Redesigning a minibinder against RNA polymerase subunit delta

One tyrosine on a target helix stands out at this site, with both helices of the starting binder reaching its side chain. It belongs to the probable DNA-directed RNA polymerase subunit delta of Mycoplasma pneumoniae. All structures and binding verdicts here are computed predictions, untested by experiment.

The target sequence: MQVEYLDLISQAKEIAETQFKAEPFSFDAIWKEVVKHFKISKQDEPNLISRFYQDFLEDPNFVYLGERNWKLRDFMKFDEWNKISQAMFVTKEIFEEGYEDLSNKKKENEEEVNDFIMGNDGDDNSTGDEIVQGLINDFRDDNQ

The starting minibinder, 69 residues long: SEEEEEELRPFRRMRRIAIRENIELFREILAEILEEAEAEGMDVEELLEKIMEALEPVEARMGELLAEP

Predicted starting complex, target first:
């Protein structure tokens, strides 16, 4: 089995569930724990951290709190999530008007129908990952 | 519930847009770092350091992307 198939996100989720729990954590902190768990070598870190960051952002279980802090959705209450979303996303004025307009557009487009939490859907998460992976692979080939 | 789902829908869409734009920004910066690494013969430790340094401002940009009209 190869290092490239490590399930980094599942381990990050388990680390957050068992170590950080309801405490906010930084991306650096959770990456450090993932590296420790899989004993990822320095040689492999550039490729894996780049993939991990992108997958981490797209994973609906990790919620960005602002100021470079994250938290698992399972440890967030609805009221907490709603307050953070309002504080981060838009001015009160834009949010209220954009909500009505965006809601109508969103329903008609249906491109994101299962909403933000599911991201681009599991089936649609292919785009930018291909570009980054190509760049990383080119770098590694040159260094071998 | 449907009522909670309806109230959350605009927040979910805006968050996904911000995440998508943040990933695009990261990929642009990563491409620049990788071009520099190839041109200068950067070793693996220096490359990792550059990537981790870039993650900090890229991640911080997420709140700014959501606030822009």
């Amino acid at each position: 089995m190869q290092v490239e198939y490590l399930d980094l996100i599942s381990q990050a989720k388990e680390i957050a569930e068992t170590q950080f729990k309801a405490e906010p954590f930084s991306f650096d902190a959770i990456w450090k724990e993932v590296v420790k768990h899989f004993k990822i070598s320095k040689q492999d870190e550039p490729n894996l951290i780049s993939r991990f960051y992108q997958d981490f952002l797209e994973d609906p279980n990790f919620v960005y709190l602002g100021e470079r802090n994250w938290k698992l959705r399972d440890f967030m209450k609805f009221d907490e999530w709603n307050k953070i979303s309002q504080a981060m996303f838009v001015t009160k004025e834009i949010f209220e008007e954009g909500y009505e307009d965006l809601s109508n557009k969103k329903k008609e487009n249906e491109e994101e129908v299962n909403d933000f939490i599911m991201g681009n859907d599991g089936d649609d998460n292919s785009t930018g990952d291909e570009i980054v992976q190509g760049l990383i692979n080119d770098f590694r080939d040159d260094n071998q | 519930s449907e009522e909670e789902e309806e109230e959350l829908r605009p927040f979910r869409r805006m968050r996904r847009i911000a995440i998508r734009e943040n990933i695009e920004l990261f990929r642009e910066i990563l491409a620049e770092i990788l071009e520099e690494a190839e041109a200068e013969g950067m070793d693996v430790e220096e490359l990792l350091e550059k990537i981790m340094e870039a993650l900090e401002p890229v991640e911080a940009r997420m709140g700014e992307l959501l606030a822009e009209p």

That tyrosine is the target's Y53. Each variant is made from the best design so far, called the incumbent, and compared with it. Mutations always refer to the binder. The modelled pose usually shifts between variants, so contacts can also change far from a mutation.

1. What does I23H, in the first helix, do? It makes the binder less likely to bind, by the model, and the starting design remains the incumbent. The isoleucine lies against the target's Q54, L57 and E58, whereas histidine keeps only Q54, adding a hydrogen bond to it. The binder's F26 and R27 also lose their contacts with Q54. A branched, nonpolar side chain spanning this patch appears to be worth more than the new polar contact.

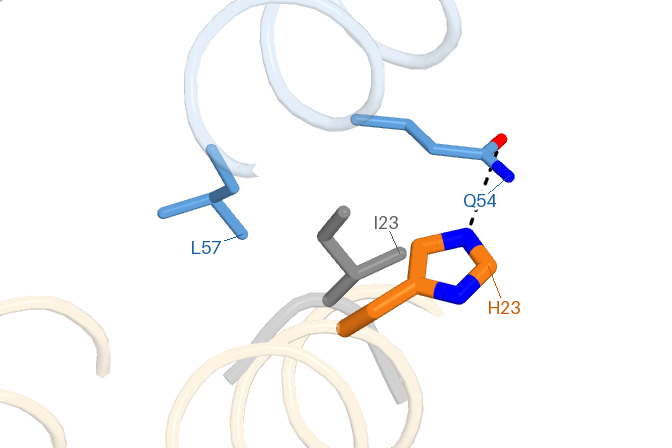
I23H beside target Q54 and L57, with the old side chain in gray laid onto the new pose, the new one in orange and target residues in blue. Each close-up shows one of several predicted models, with close polar atoms joined by dashes; a bond that most other predictions lack is treated as absent in the text.

2. How do E7R and F11M fare together? The model rates this variant slightly less likely to bind, so it is dropped. Arginine gives position 7 a contact with the target's F78, where glutamate has no steady partner. Methionine keeps the phenylalanine's contact with target S85 but exchanges F89 for W81. Meanwhile, the binder's E59 and M62 stop packing against target Y64, a loss that may outweigh the gains.

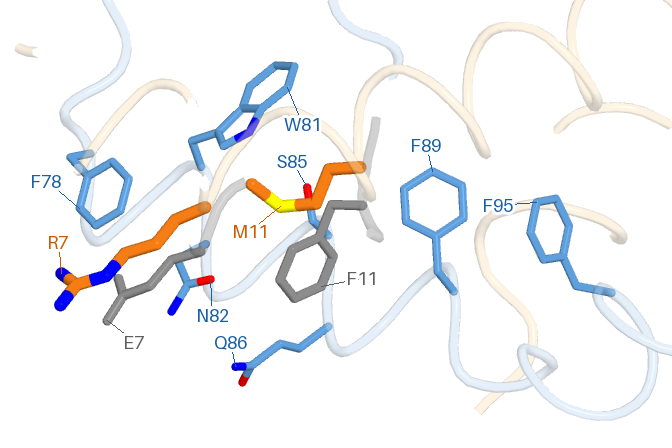
F11M and E7R near target F78, W81, S85 and F89.

3. What if F11M comes with M14N and L34Y? This variant is more likely to bind, by the model, and becomes the incumbent. Position 11 gives up target S85 and F89, position 14 loses a faint touch on target L102, and the new tyrosine only grazes target P46 and N47. The binder's L30 does settle against target S50, but the contacts offer little explanation for the gain, and no single mutation can be credited.

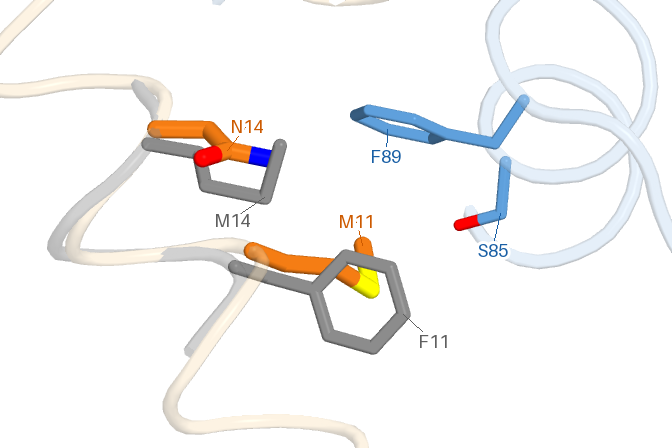
F11M and M14N with target S85 and F89, the old binder overlaid on the new pose.

4. Where do E2L and R27Q lead? The variant is probably less likely to bind, by the model, and is set aside. Position 2 has no steady contact in either form, and glutamine at 27 packs and hydrogen-bonds with target Q54 just as arginine does. Those sites leave the result unexplained. Farther away, the binder's E59 loses a backbone hydrogen bond with target Y64 and its L66 leaves target M88, which may contribute.

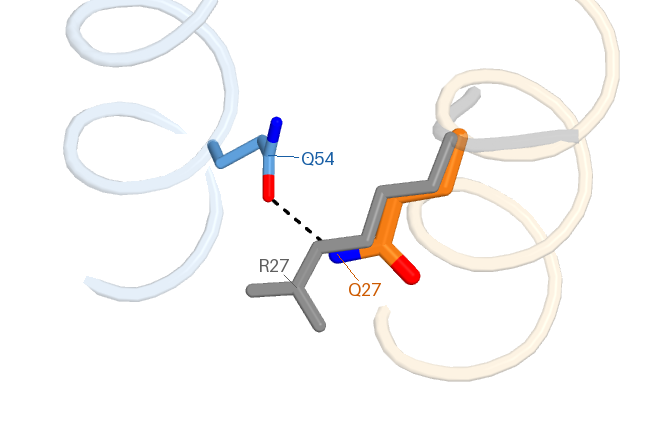
R27Q next to target Q54.

5. What comes of combining E7R, N14M and A67L? In the model's estimate, binding is probably less likely, and the incumbent stays. Arginine only brushes target K92, but methionine reaches target M88, T91, K92 and F95 from a previously idle position. Leucine meets target Y64, L65 and A87, where alanine merely skims M88. However, the binder's L66 loses target Y64 and M88, and its E59 loses the backbone hydrogen bond with Y64. The new packing may come at the expense of more useful contacts.

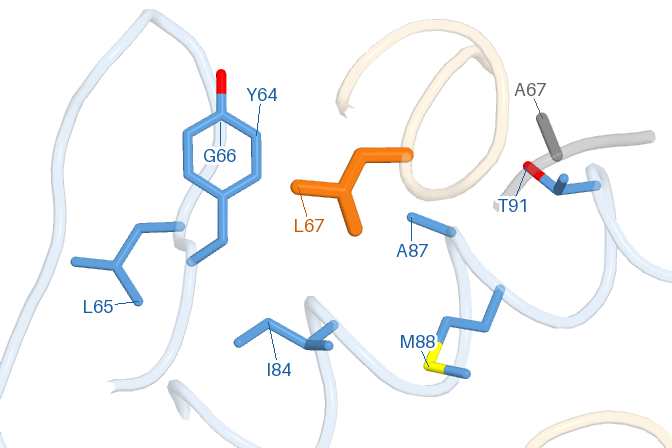
A67L among target Y64, L65, A87 and M88, with the old binder placed on the new pose.

6. How does the second helix take L48W? The variant is far less likely to bind, by the model, and is discarded. The leucine rests on the target's E45 and P46. With tryptophan, the binder cannot be placed reliably, so there are no trustworthy new contacts to read. A reasonable inference is that the rigid double ring is too bulky for this close approach to the target's helix.

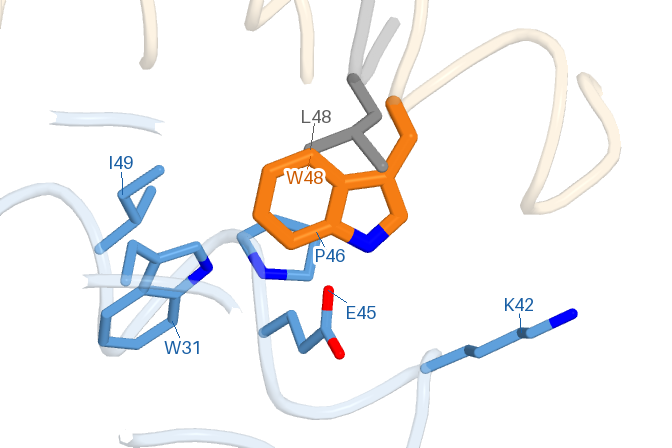
L48W with target W31, K42, E45, P46 and I49.

7. What is the effect of L55I with E56A? The model finds binding about as likely as before, and the incumbent is retained. Isoleucine covers the same target residues as leucine, F27, I49 and Y53, as might be expected of equally sized nonpolar side chains. Alanine gives up the glutamate's salt bridge with target R68 and hardly reaches that residue. The bridge seems dispensable, although new contacts from the binder's L8 and M11 could be masking a cost.

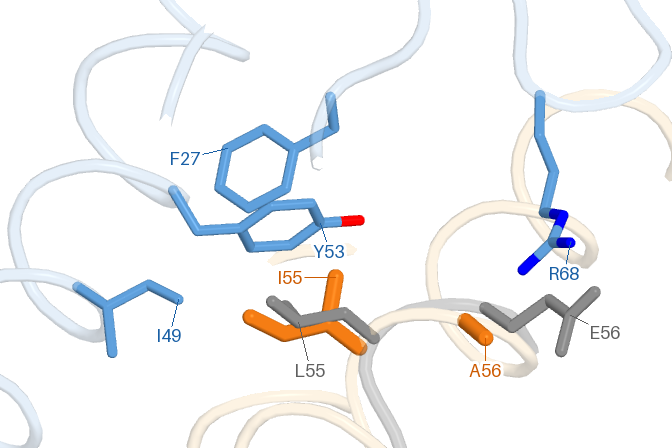
L55I and E56A alongside target F27, I49, Y53 and R68.

8. What happens with I19Q and E59F? Binding becomes far less likely, by the model, and neither mutation is kept. In the incumbent, I19 lies against target L57 and E58. The binder's E59 packs against target Y53, forms a salt bridge with R68, and has a hydrogen bond to W70 and a backbone one with Y64. The variant yields no dependable pose. Phenylalanine cannot replace a carboxylate's polar bonds, and glutamine is a poorer partner for leucine, so either mutation or both could be responsible.

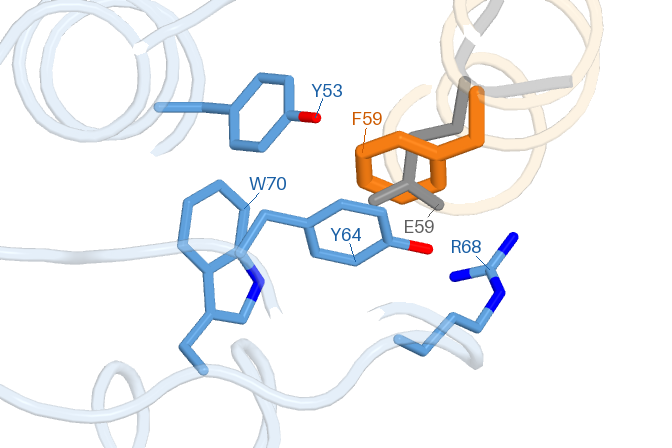
E59F amid target Y53, Y64, R68 and W70, the old binder superimposed on the new pose.

9. What does G63D do on its own? It leaves the variant slightly more likely to bind, by the model, and is carried forward. Glycine scarcely reaches the target's Y64, while aspartate packs against it and hydrogen-bonds both to it and to the backbone of target E67. A short hydrogen-bond acceptor seems well suited to this edge of strand and loop. Elsewhere, the binder's N14 and R15 gain target F89 while its N22 loses target Y53 and L57, a trade that may keep the benefit small.

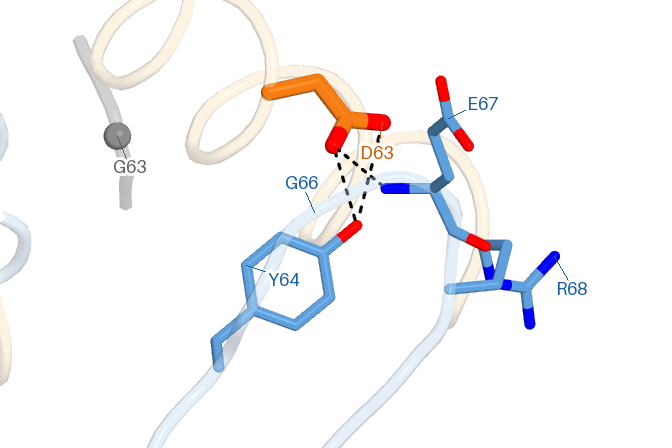
G63D by target Y64, G66, E67 and R68, with the old binder laid over the new pose.

10. How does the pair R20M and L66V compare? It is slightly less likely to bind, according to the model, so the incumbent stands. Position 20 has no steady partner either way. Leucine at 66 nestles against the target's Y64, L65, I84 and M88, all of which valine only skims. The shorter side chain plausibly underfills this hydrophobic patch, though its effect is not separated from that of R20M.

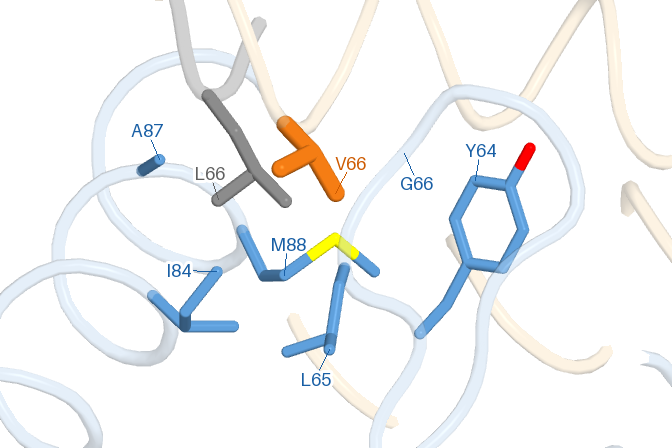
L66V facing target Y64, L65, I84, A87 and M88.

11. What about N14M, R27Q and L55I together? The modelled likelihood of binding is essentially unchanged, and the variant is not adopted. Methionine trades the asparagine's hydrogen bond to the backbone of target F89 for packing that extends from F89 to V90 and I94. Glutamine keeps the hydrogen bond to target Q54 but loses the packing there, and isoleucine preserves the contacts with target F27 and Y53. Gains and losses may simply cancel.

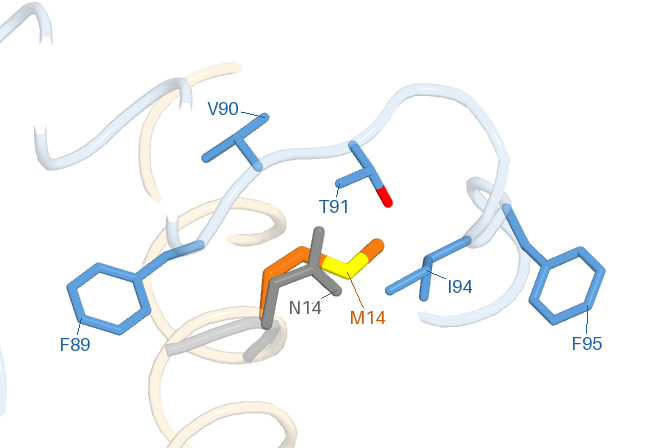
N14M near target F89, V90 and I94, the old binder aligned to the new pose.

12. What follows from the charge reversal E5R? The variant is about as likely to bind as the incumbent, by the model, and does not replace it. Glutamate has no steady contact, whereas arginine lies against target E108 and N109, hydrogen-bonds to N109 and forms a salt bridge with E112. At the same time, the binder's N14 lets go of target F89. Contacts with this highly charged stretch of the target may add little, since water competes well for such groups.

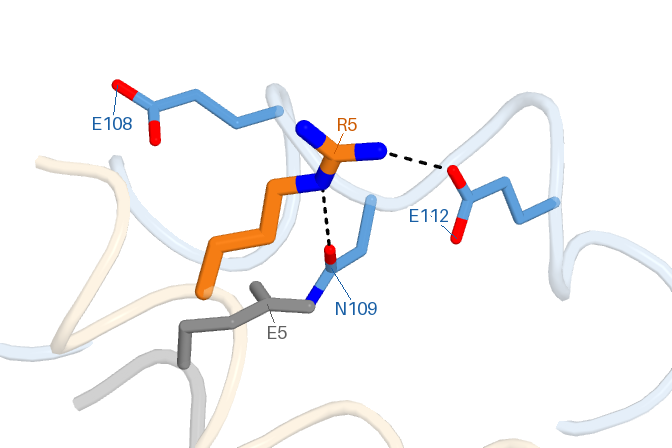
E5R with target E108, N109 and E112, the old binder set onto the new pose.

13. How do L48A and M52R turn out? The model judges the variant less likely to bind, and it is left behind. Alanine still touches target E45 and P46. Arginine keeps the methionine's contact with target I49 and forms salt bridges with D28 and E45. Attractive as that looks, alanine buries less surface than leucine, and a charge pays a price for shedding water. Either could matter, as could the binder's E59 losing its packing against target R68 and W70.

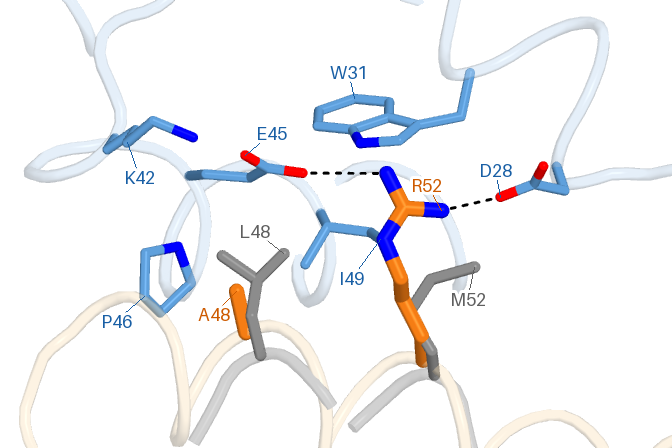
M52R and L48A opposite target D28, E45, P46 and I49.

14. What do L8K and R27N bring? Binding is slightly less likely, by the model, and the incumbent holds. Lysine finds target V113, where leucine has no steady partner. Asparagine retains the hydrogen bond to target Q54 but lacks the longer arginine's packing. The binder's M11 and N14 also lose target V90 and F89, respectively, so the small decline may have several sources.

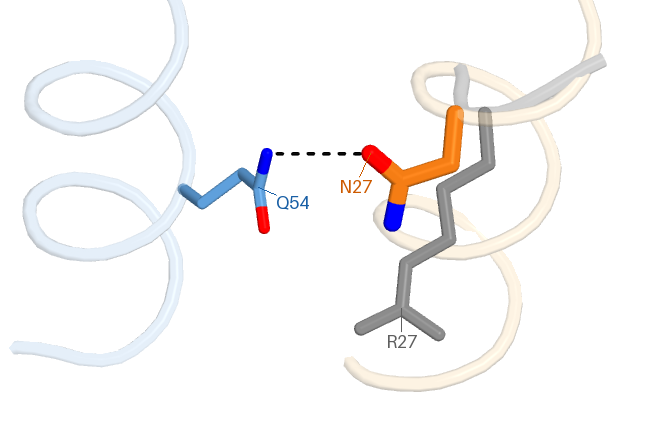
R27N beside target Q54, with the old binder overlaid on the new pose.

15. What results from A18T with L55I? This variant is more likely to bind, by the model, and takes over as incumbent. Threonine rests on target F89 as alanine does, and isoleucine keeps target F27 and Y53. The binder's Y34 gains a hydrogen bond to target N47, but otherwise the contacts explain little. Since the earlier variants with L55I come out level, it is tempting to credit threonine, yet A18T is not tested alone.

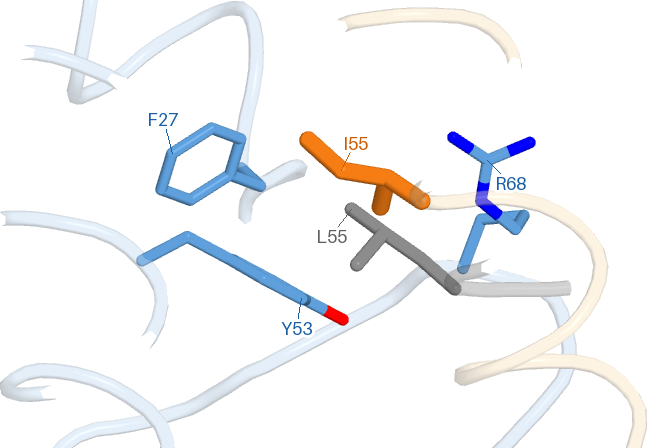
L55I with target F27, Y53 and R68.

16. How does the binder respond to P10R and E68N? It becomes more likely to bind, by the model, and both mutations join the incumbent. Arginine lies against target I94, where proline has no steady contact. Asparagine gives up the glutamate's contact with target T91, while the binder's neighboring P69 gains target A87. Removing a proline may also steady the first helix, but the two mutations' shares cannot be told apart.

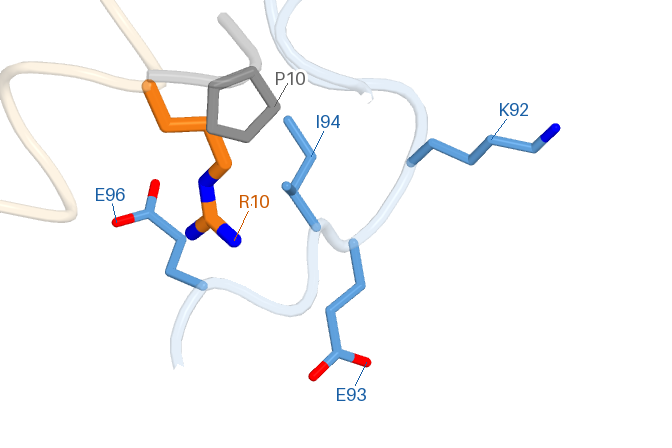
P10R near target K92, E93, I94 and E96.

This last incumbent is the best design overall and, by the model, is far more likely to bind than the start, with a confidently predicted interface. It carries P10R, F11M, M14N, A18T, L34Y, L55I, G63D and E68N.

Its sequence: SEEEEEELRRMRRNRRITIRENIELFREILAEIYEEAEAEGMDVEELLEKIMEAIEPVEARMDELLANP

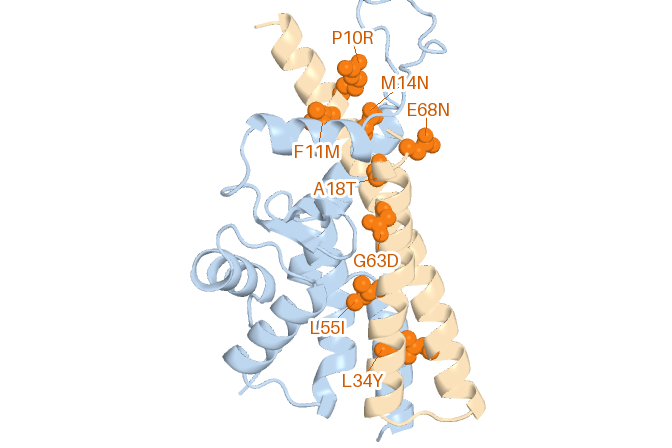
The whole final complex, with the target in pale blue, the binder in pale orange and side chains that differ from the start as orange spheres.

For this target, the predictions favor a continuous stripe of medium-sized nonpolar side chains on the binder's second helix. The binder's V44, L47, L48 and I51 gather around target P46, its M52 meets target I49, and its I55 and V58 cover target Y53. Farther along, binder M62 and L66 lie against target Y64 and M88. Leucine and isoleucine both serve at position 55. Within that stripe, the favored polar residues are glutamate at 59, bonding with target Y53, Y64, R68 and W70, and aspartate at 63, a slight asset beside target Y64 and E67.

On the first helix, the predictions favor nonpolar I19, I23, F26 and L30 along the target helix from S50 to E58, with the binder's long R27 both packing and bonding to target Q54. The best design also sets its N14, R15 and T18 around target F89 and its R10 on target I94, though their individual worth is unresolved.

The predictions argue against tryptophan at binder position 48 and histidine at 23. With less certainty, because these changes come in pairs, they discourage an aromatic ring at 59, glutamine at 19, arginine at 52 and shorter side chains at 48 or 66. Extra salt bridges to the target's charged tail bring no clear predicted benefit, so the priority is to preserve the central packing and the polar bonds set within it.